# A minibinder on the helical face of an ENTH domain protein

The binder covered a largely hydrophobic stretch of helical surface on an ENTH domain-containing protein from Glycine subgenus Soja, along with the polar loop residues at its edges. All structures and binding effects described here were computed, and none has been checked by experiment.

Target sequence: MASKMEFKIVKAMSHNDDPTNDKYIREILNLMSHSRGYIHACVTAVSKQLGKTRDWIVALKALMFVHRLMNEGPPLFQEEILYATR

Starting 90-residue binder: MKIYIKLFELPPSKKGLKALLRALASGDEEEMEKAFEQIIRDAKKDPDAAEIYLAIFERLREESPDNPKLLKFFEEMIERLEEIIEEQEQ

In silico complex, binder last:
Amino acid sequence: MASKMEFKIVKAMSHNDDPTNDKYIREILNLMSHSRGYIHACVTAVSKQLGKTRDWIVALKALMFVHRLMNEGPPLFQEEILYATR
Amino acid sequence: MKIYIKLFELPPSKKGLKALLRALASGDEEEMEKAFEQIIRDAKKDPDAAEIYLAIFERLREESPDNPKLLKFFEEMIERLEEIIEEQEQ
């Protein structure tokens, strides 16, 4: 669960402007729709990317992802992300 | 050499990014104010951080849904960052 989500997050946030980035975002949304465990794993992986990256493009993509998910993602995502960044 | 290759070697302070993440996730004006203050502090200390944040906020404004509070926050930040950058170039 966590490693599968982390792989997709890393790919979605990659520096490349590869069309496959959007594919990974759609897969992430699909996973989160099926399980709260995937929501927690997603928040953990996004927070890890922001905390560790030295690449501002990766940071931007993580921020844009969070912004998008506030409108398109599951309601629990907001609670989880605010808890993880307290 | 492309400009974005050069830029991705200069990571910004994580305090501003964390505050921005919380502002985006909450939509709270208090979190937006905290992010504003932290990011402006970082931008005044480091001209490269100012440029990176300006690029980030310009893209966030472009990608935003139609949300007046967020758009106002982004636009105010862009304006202030542009002022800081201009001051640093003088």
């Amino acid at each position: 669960m966590a490693s599968k989500m982390e792989f997709k997050i890393v790919k979605a946030m990659s520096h490349n402007d590869d069309p496959t980035n959007d594919k990974y975002i759609r897969e992430i949304l699909n996973l989160m729709s099926h399980s709260r465990g995937y929501i927690h794993a997603c928040v953990t992986a996004v927070s890890k990317q922001l905390g560790k990256t030295r690449d501002w493009i990766v940071a931007l993509k993580a921020l844009m992802f969070v912004h998008r998910l506030m409108n398109e993602g599951p309601p629990l995502f907001q609670e989880e992300i605010l808890y993880a960044t307290r | 050499m492309k400009i974005y290759i050069k830029l991705f070697e200069l990571p910004p302070s994580k305090k501003g990014l964390k505050a921005l993440l919380r502002a985006l996730a909450s939509g709270d004006e208090e979190e937006m104010e905290k992010a504003f203050e932290q990011i402006i502090r970082d931008a005044k200390k480091d001209p490269d951080a100012a440029e990176i944040y300006l690029a980030i906020f310009e893209r966030l404004r472009e990608e935003s849904p139609d949300n007046p509070k967020l758009l106002k926050f982004f636009e105010e930040m862009i304006e202030r960052l542009e002022e800081i950058i201009e001051e640093q170039e003088q």

Each step mutated the current lead and was compared with it. Target residues are always marked as such, and all others belong to the binder.

## Around target W56

The first step was I52→V, in the third helix, where isoleucine rested against target W56. With this mutation, the binder ended up with better predicted binding and became the current lead. Valine only grazed the tryptophan, so added contact did not explain the gain, though the smaller side chain may have eased the fit.

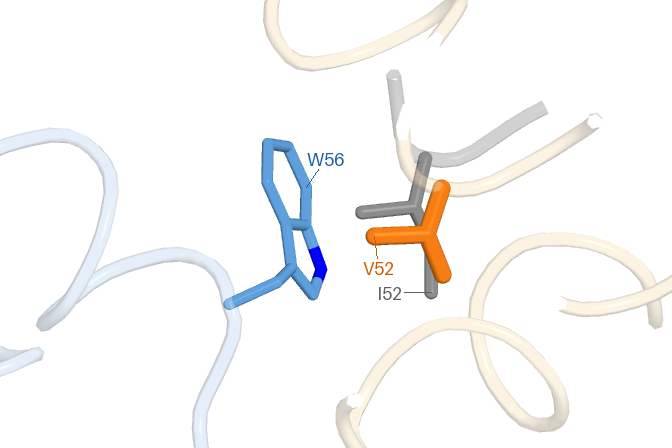
I52→V beside target W56, with the old side chain in gray, the new one in orange and target residues in blue. These views use one predicted model apiece and draw its polar contacts as dashes; the text follows the consensus of the predictions, so the two can differ.

Next came L10→M. This loop leucine lay against target T53, R54, D55, W56 and A59, and its backbone hydrogen-bonded to that of target R54. The mutation was worth a look because it greatly impaired predicted binding. Methionine kept only target W56, touching it and forming a backbone hydrogen bond. Leucine's compact, branched shape probably seated the loop better than a flexible chain could.

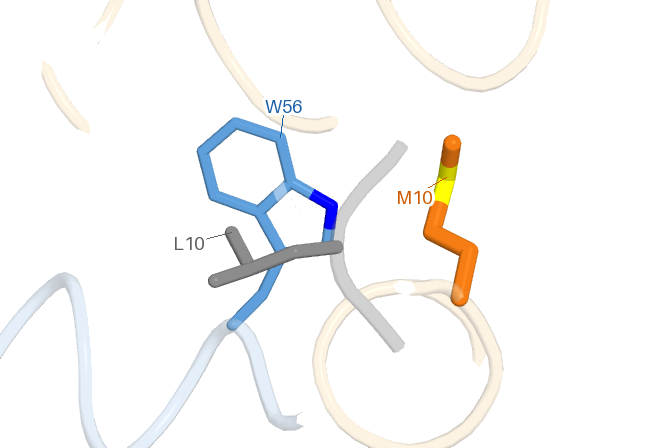
L10→M near target W56, with the old binder overlaid on the new pose.

## The margins of the interface

S64→A changed a loop serine that had no lasting contact with the target. Once the binder underwent it, the complex was expected to form far less readily. Alanine made no contact either, but L10 lost target T53 and D55, and K14 lost its hydrogen bond to target G51. The serine hydroxyl may have helped shape the binder, though the contacts left the cause unclear.

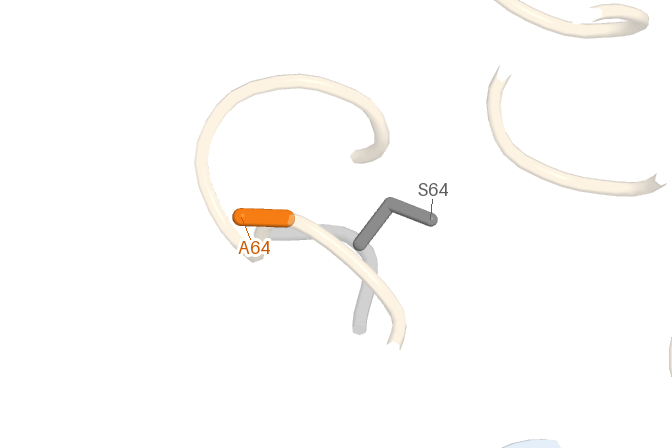
S64→A, with no target residue close enough to draw.

K15→E reversed the charge of a first-helix residue that also stood clear of the target. The binder ended up binding far worse in the model. Glutamate likewise stayed clear, while L10 came away from target T53 and R54. The altered charge may have disturbed the neighboring loop.

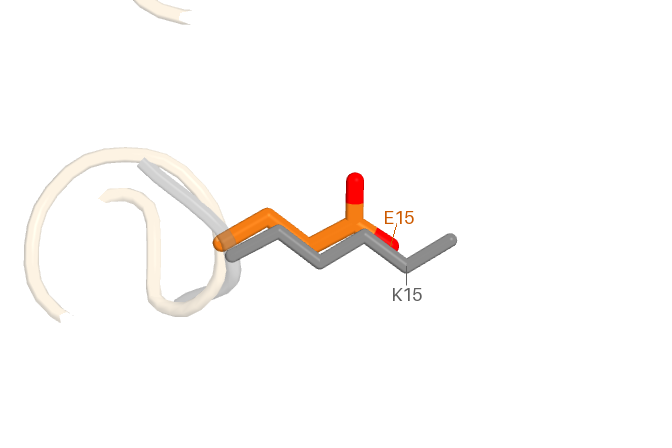
K15→E, with no target residue near enough to show.

## The first helix and its approach

K18→T replaced a lysine that leaned on target T85 and hydrogen-bonded to the backbone of target R86. This step merited attention for sharply weakening predicted binding. Threonine still met target T85 but lost the hydrogen bond, and K14 lost its bonds to target L50 and T53. Threonine was probably too short to reach, and it is also less suited to a helix.

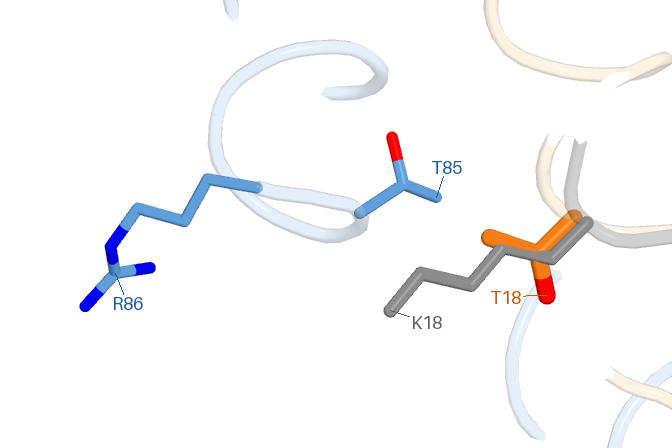
K18→T with target T85 and R86.

L21→A shortened a leucine nestled among target L50, L63, V66, I81 and T85. After this mutation, the modeled complex was expected to form much less readily. Alanine only skimmed the pocket, and K14 again lost hydrogen bonds. A methyl group presumably left empty the hydrophobic space that leucine had filled.

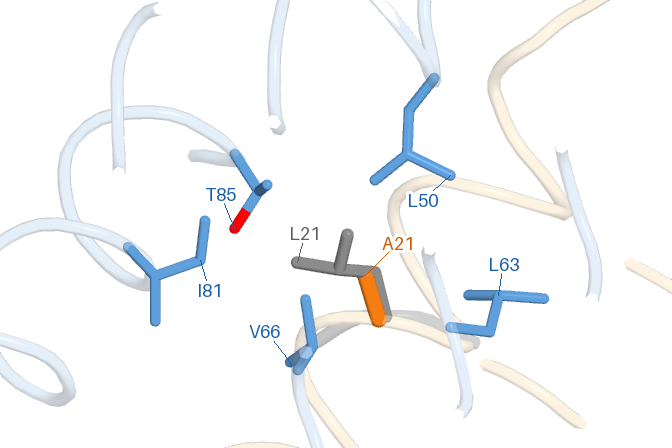
L21→A among target L50, L63, V66, I81 and T85.

K14→N altered the loop lysine that hydrogen-bonded to the backbone of target L50, G51 and T53. As for this mutation, it left predicted binding far worse. Asparagine brushed target L50 and G51 without making those bonds. Lysine's reach and positive charge likely suited the carbonyl oxygens exposed where the target helix ends.

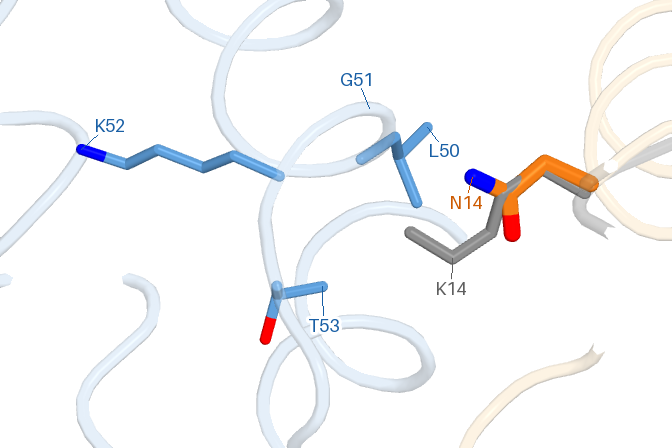
K14→N beside target L50, G51, K52 and T53.

## The loop facing target R54

E9→W put a large aromatic group in place of a glutamate that lightly touched target R54. The step was instructive because predicted binding hardly moved, and the current lead was kept. Tryptophan touched the arginine just as lightly. L10 lost some contacts while L17 gained target L50 and A25 gained target M70, changes that may have offset each other.

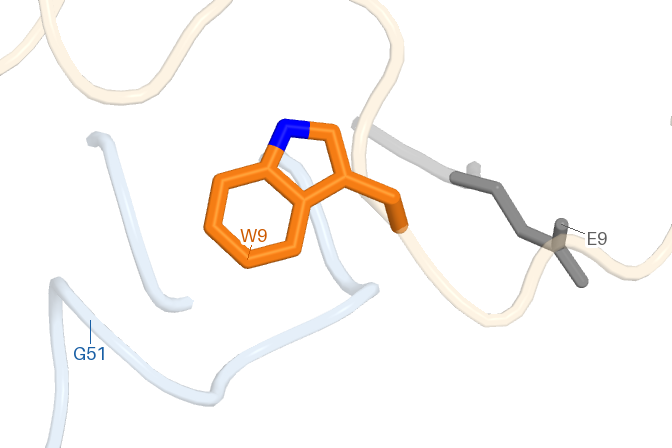
E9→W near target G51, with the old binder overlaid on the new pose.

L10→R returned to the leucine lying against target T53 through W56 and A59. With arginine there, the complex was predicted to form far less readily. Only a backbone hydrogen bond to target W56 remained at this position, and L24 and A55 lost contacts too. Charge near target R54 may have hurt, but neutral methionine had also fared badly, suggesting that leucine's shape mattered.

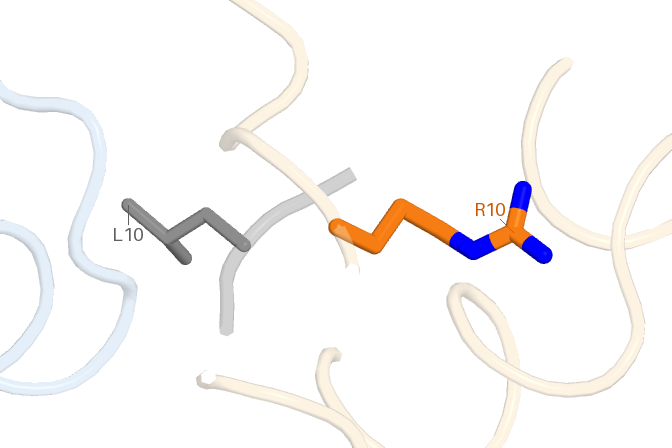
L10→R, with the old binder overlaid on the new pose and no target residue close enough to draw.

## The helical face and its flanking loop

I3→P/L17→I paired a loop position away from the target with a first-helix leucine that grazed target L50, A59 and L63. The binder ended up binding better in the model, and this became the current lead, carrying V52, P3 and I17. Proline made no lasting contact, isoleucine brushed target L50 and L63, and A25 gained target M70. A stiffer loop or a subtly reseated helix could have helped, but neither mutation was tested alone.

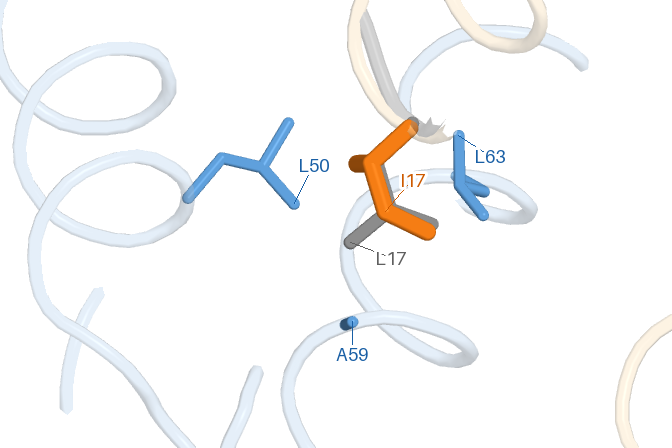
L17→I with target L50, A59 and L63.

A25→V/I56→M came next. A25, in the first helix, touched target M70 and L82 and made a backbone hydrogen bond to target Q78, while I56, in the third, lay against target W56. The pair deserved a look for greatly impairing predicted binding. Valine added contacts with target Q78 and I81, and methionine reached target L60. However, L21 lost target L50, and R22 and S26 stopped nestling against target L82, so the added bulk may have displaced the first helix.

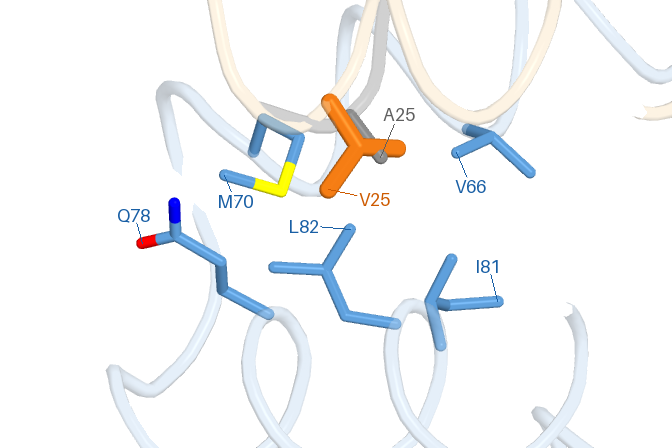
A25→V among target V66, M70, Q78, I81 and L82.

F8→S/E58→K changed a loop phenylalanine resting on target W56 and a third-helix glutamate with no lasting target contact. When the binder underwent both, its complex was expected to form much less readily. Neither new residue engaged the target, E9 lost the salt bridge it made with target R54 in the current lead, and L10 loosened. Removing the aromatic ring plausibly unsettled the loop, although the charge reversal could also have contributed.

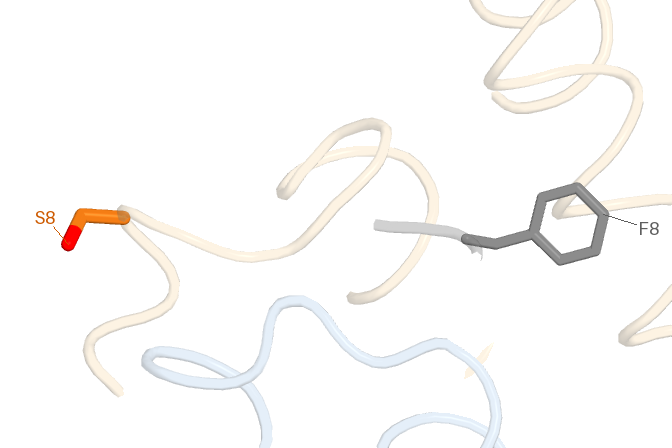
F8→S, with the old binder overlaid on the new pose and no target residue near enough to show.

A25→V/E63→I changed the alanine beside target M70 and L82 together with a third-helix glutamate touching target M64. With this pair, predicted binding ended up far worse. Valine again reached target Q78 and I81, and isoleucine added target H67, but F8, L21 and R22 each lost contact elsewhere. The new hydrophobic contacts apparently came at the expense of the existing fit.

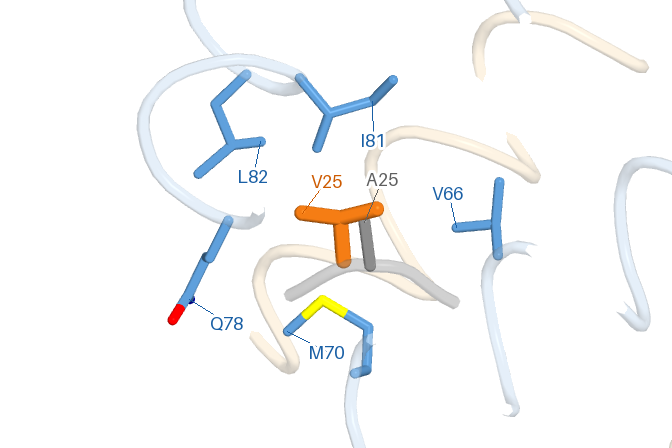
A25→V with target V66, M70, Q78, I81 and L82.

A25→V was then made alone, at the same site by target M70, Q78 and L82. It was informative because it impaired predicted binding, though less severely than either pair had. Valine touched more of the target but lost the backbone hydrogen bond to target Q78, while L21 lost target L50 and S26 lost target L82. Its branched side chain probably wedged the helix out of place.

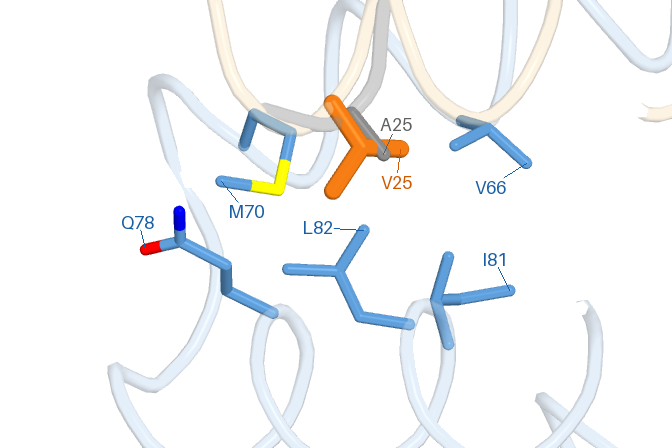
A25→V alone, among target V66, M70, Q78, I81 and L82.

F8→S/K18→T replaced both the ring on target W56 and the lysine reaching target T85 and R86. With both mutations, the complex was predicted to form far less readily. Serine only brushed target R54, threonine again missed the bond to target R86, and E9 and L10 lost their polar links to target R54. K18→T had been very costly alone in an earlier lead, so the share due to F8→S remained uncertain.

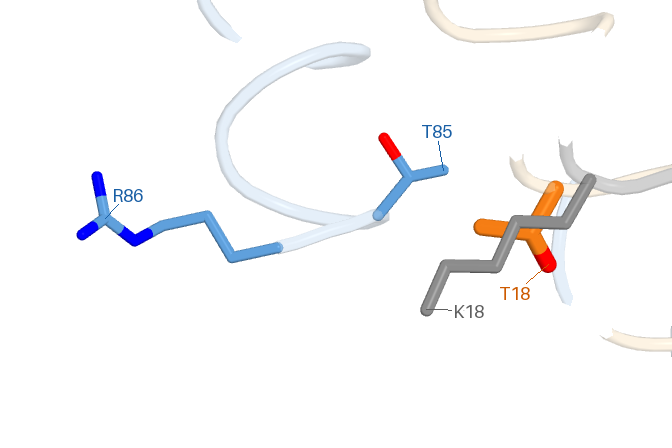
K18→T beside target T85 and R86.

L10→M/A25→V combined changes to the leucine along target T53 through W56 and the alanine by target M70 and L82. The binder ended up with far worse predicted binding. Methionine merely grazed target R54 and W56, valine again added target Q78 and I81, and E9 lost its salt bridge. Each mutation had been unfavorable alone, and together they probably disturbed both ends of the interface.

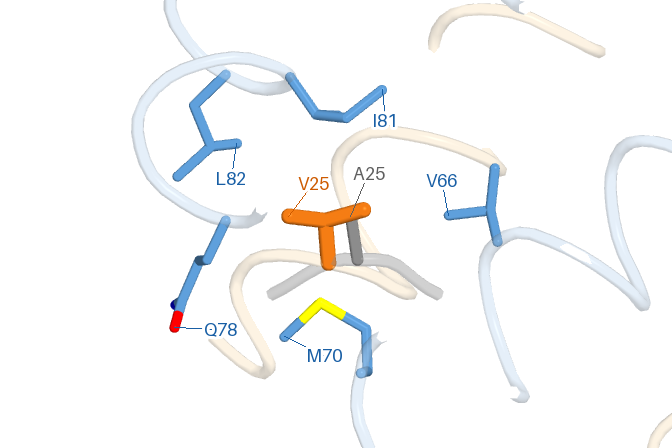
A25→V next to target V66, M70, Q78, I81 and L82.

## What this target wants from a binder

The best design carried I3→P/L17→I/I52→V. Its predicted binding was far better than that of the starting binder, and its interface was modeled with confidence.

Final sequence: MKPYIKLFELPPSKKGIKALLRALASGDEEEMEKAFEQIIRDAKKDPDAAEVYLAIFERLREESPDNPKLLKFFEEMIERLEEIIEEQEQ

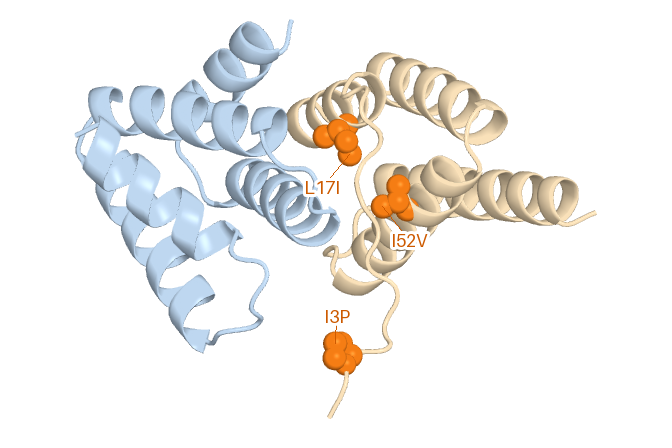
The final complex, with the target in pale blue, the binder in pale orange and the side chains that differ from the start as orange spheres.

The predictions favored leucine at position 21, filling the pocket around target L63 and V66, and leucine at position 10, fitted along target T53 through W56. They favored long, positively charged lysines at 14 and 18, which reached the target backbone on either side of that pocket. Position 25 did better with alanine, and position 52 with valine. P3 and I17 were supported only as a pair, and the case for an aromatic F8 against target W56 also rested on paired mutations.

The models argued against shortening residues 14, 18 or 21, placing methionine or arginine at 10, or crowding position 25. They also favored keeping K15 and S64, although neither held the target directly. Throughout, preserving the fit of the loop and first helix appeared to matter more than adding contacts.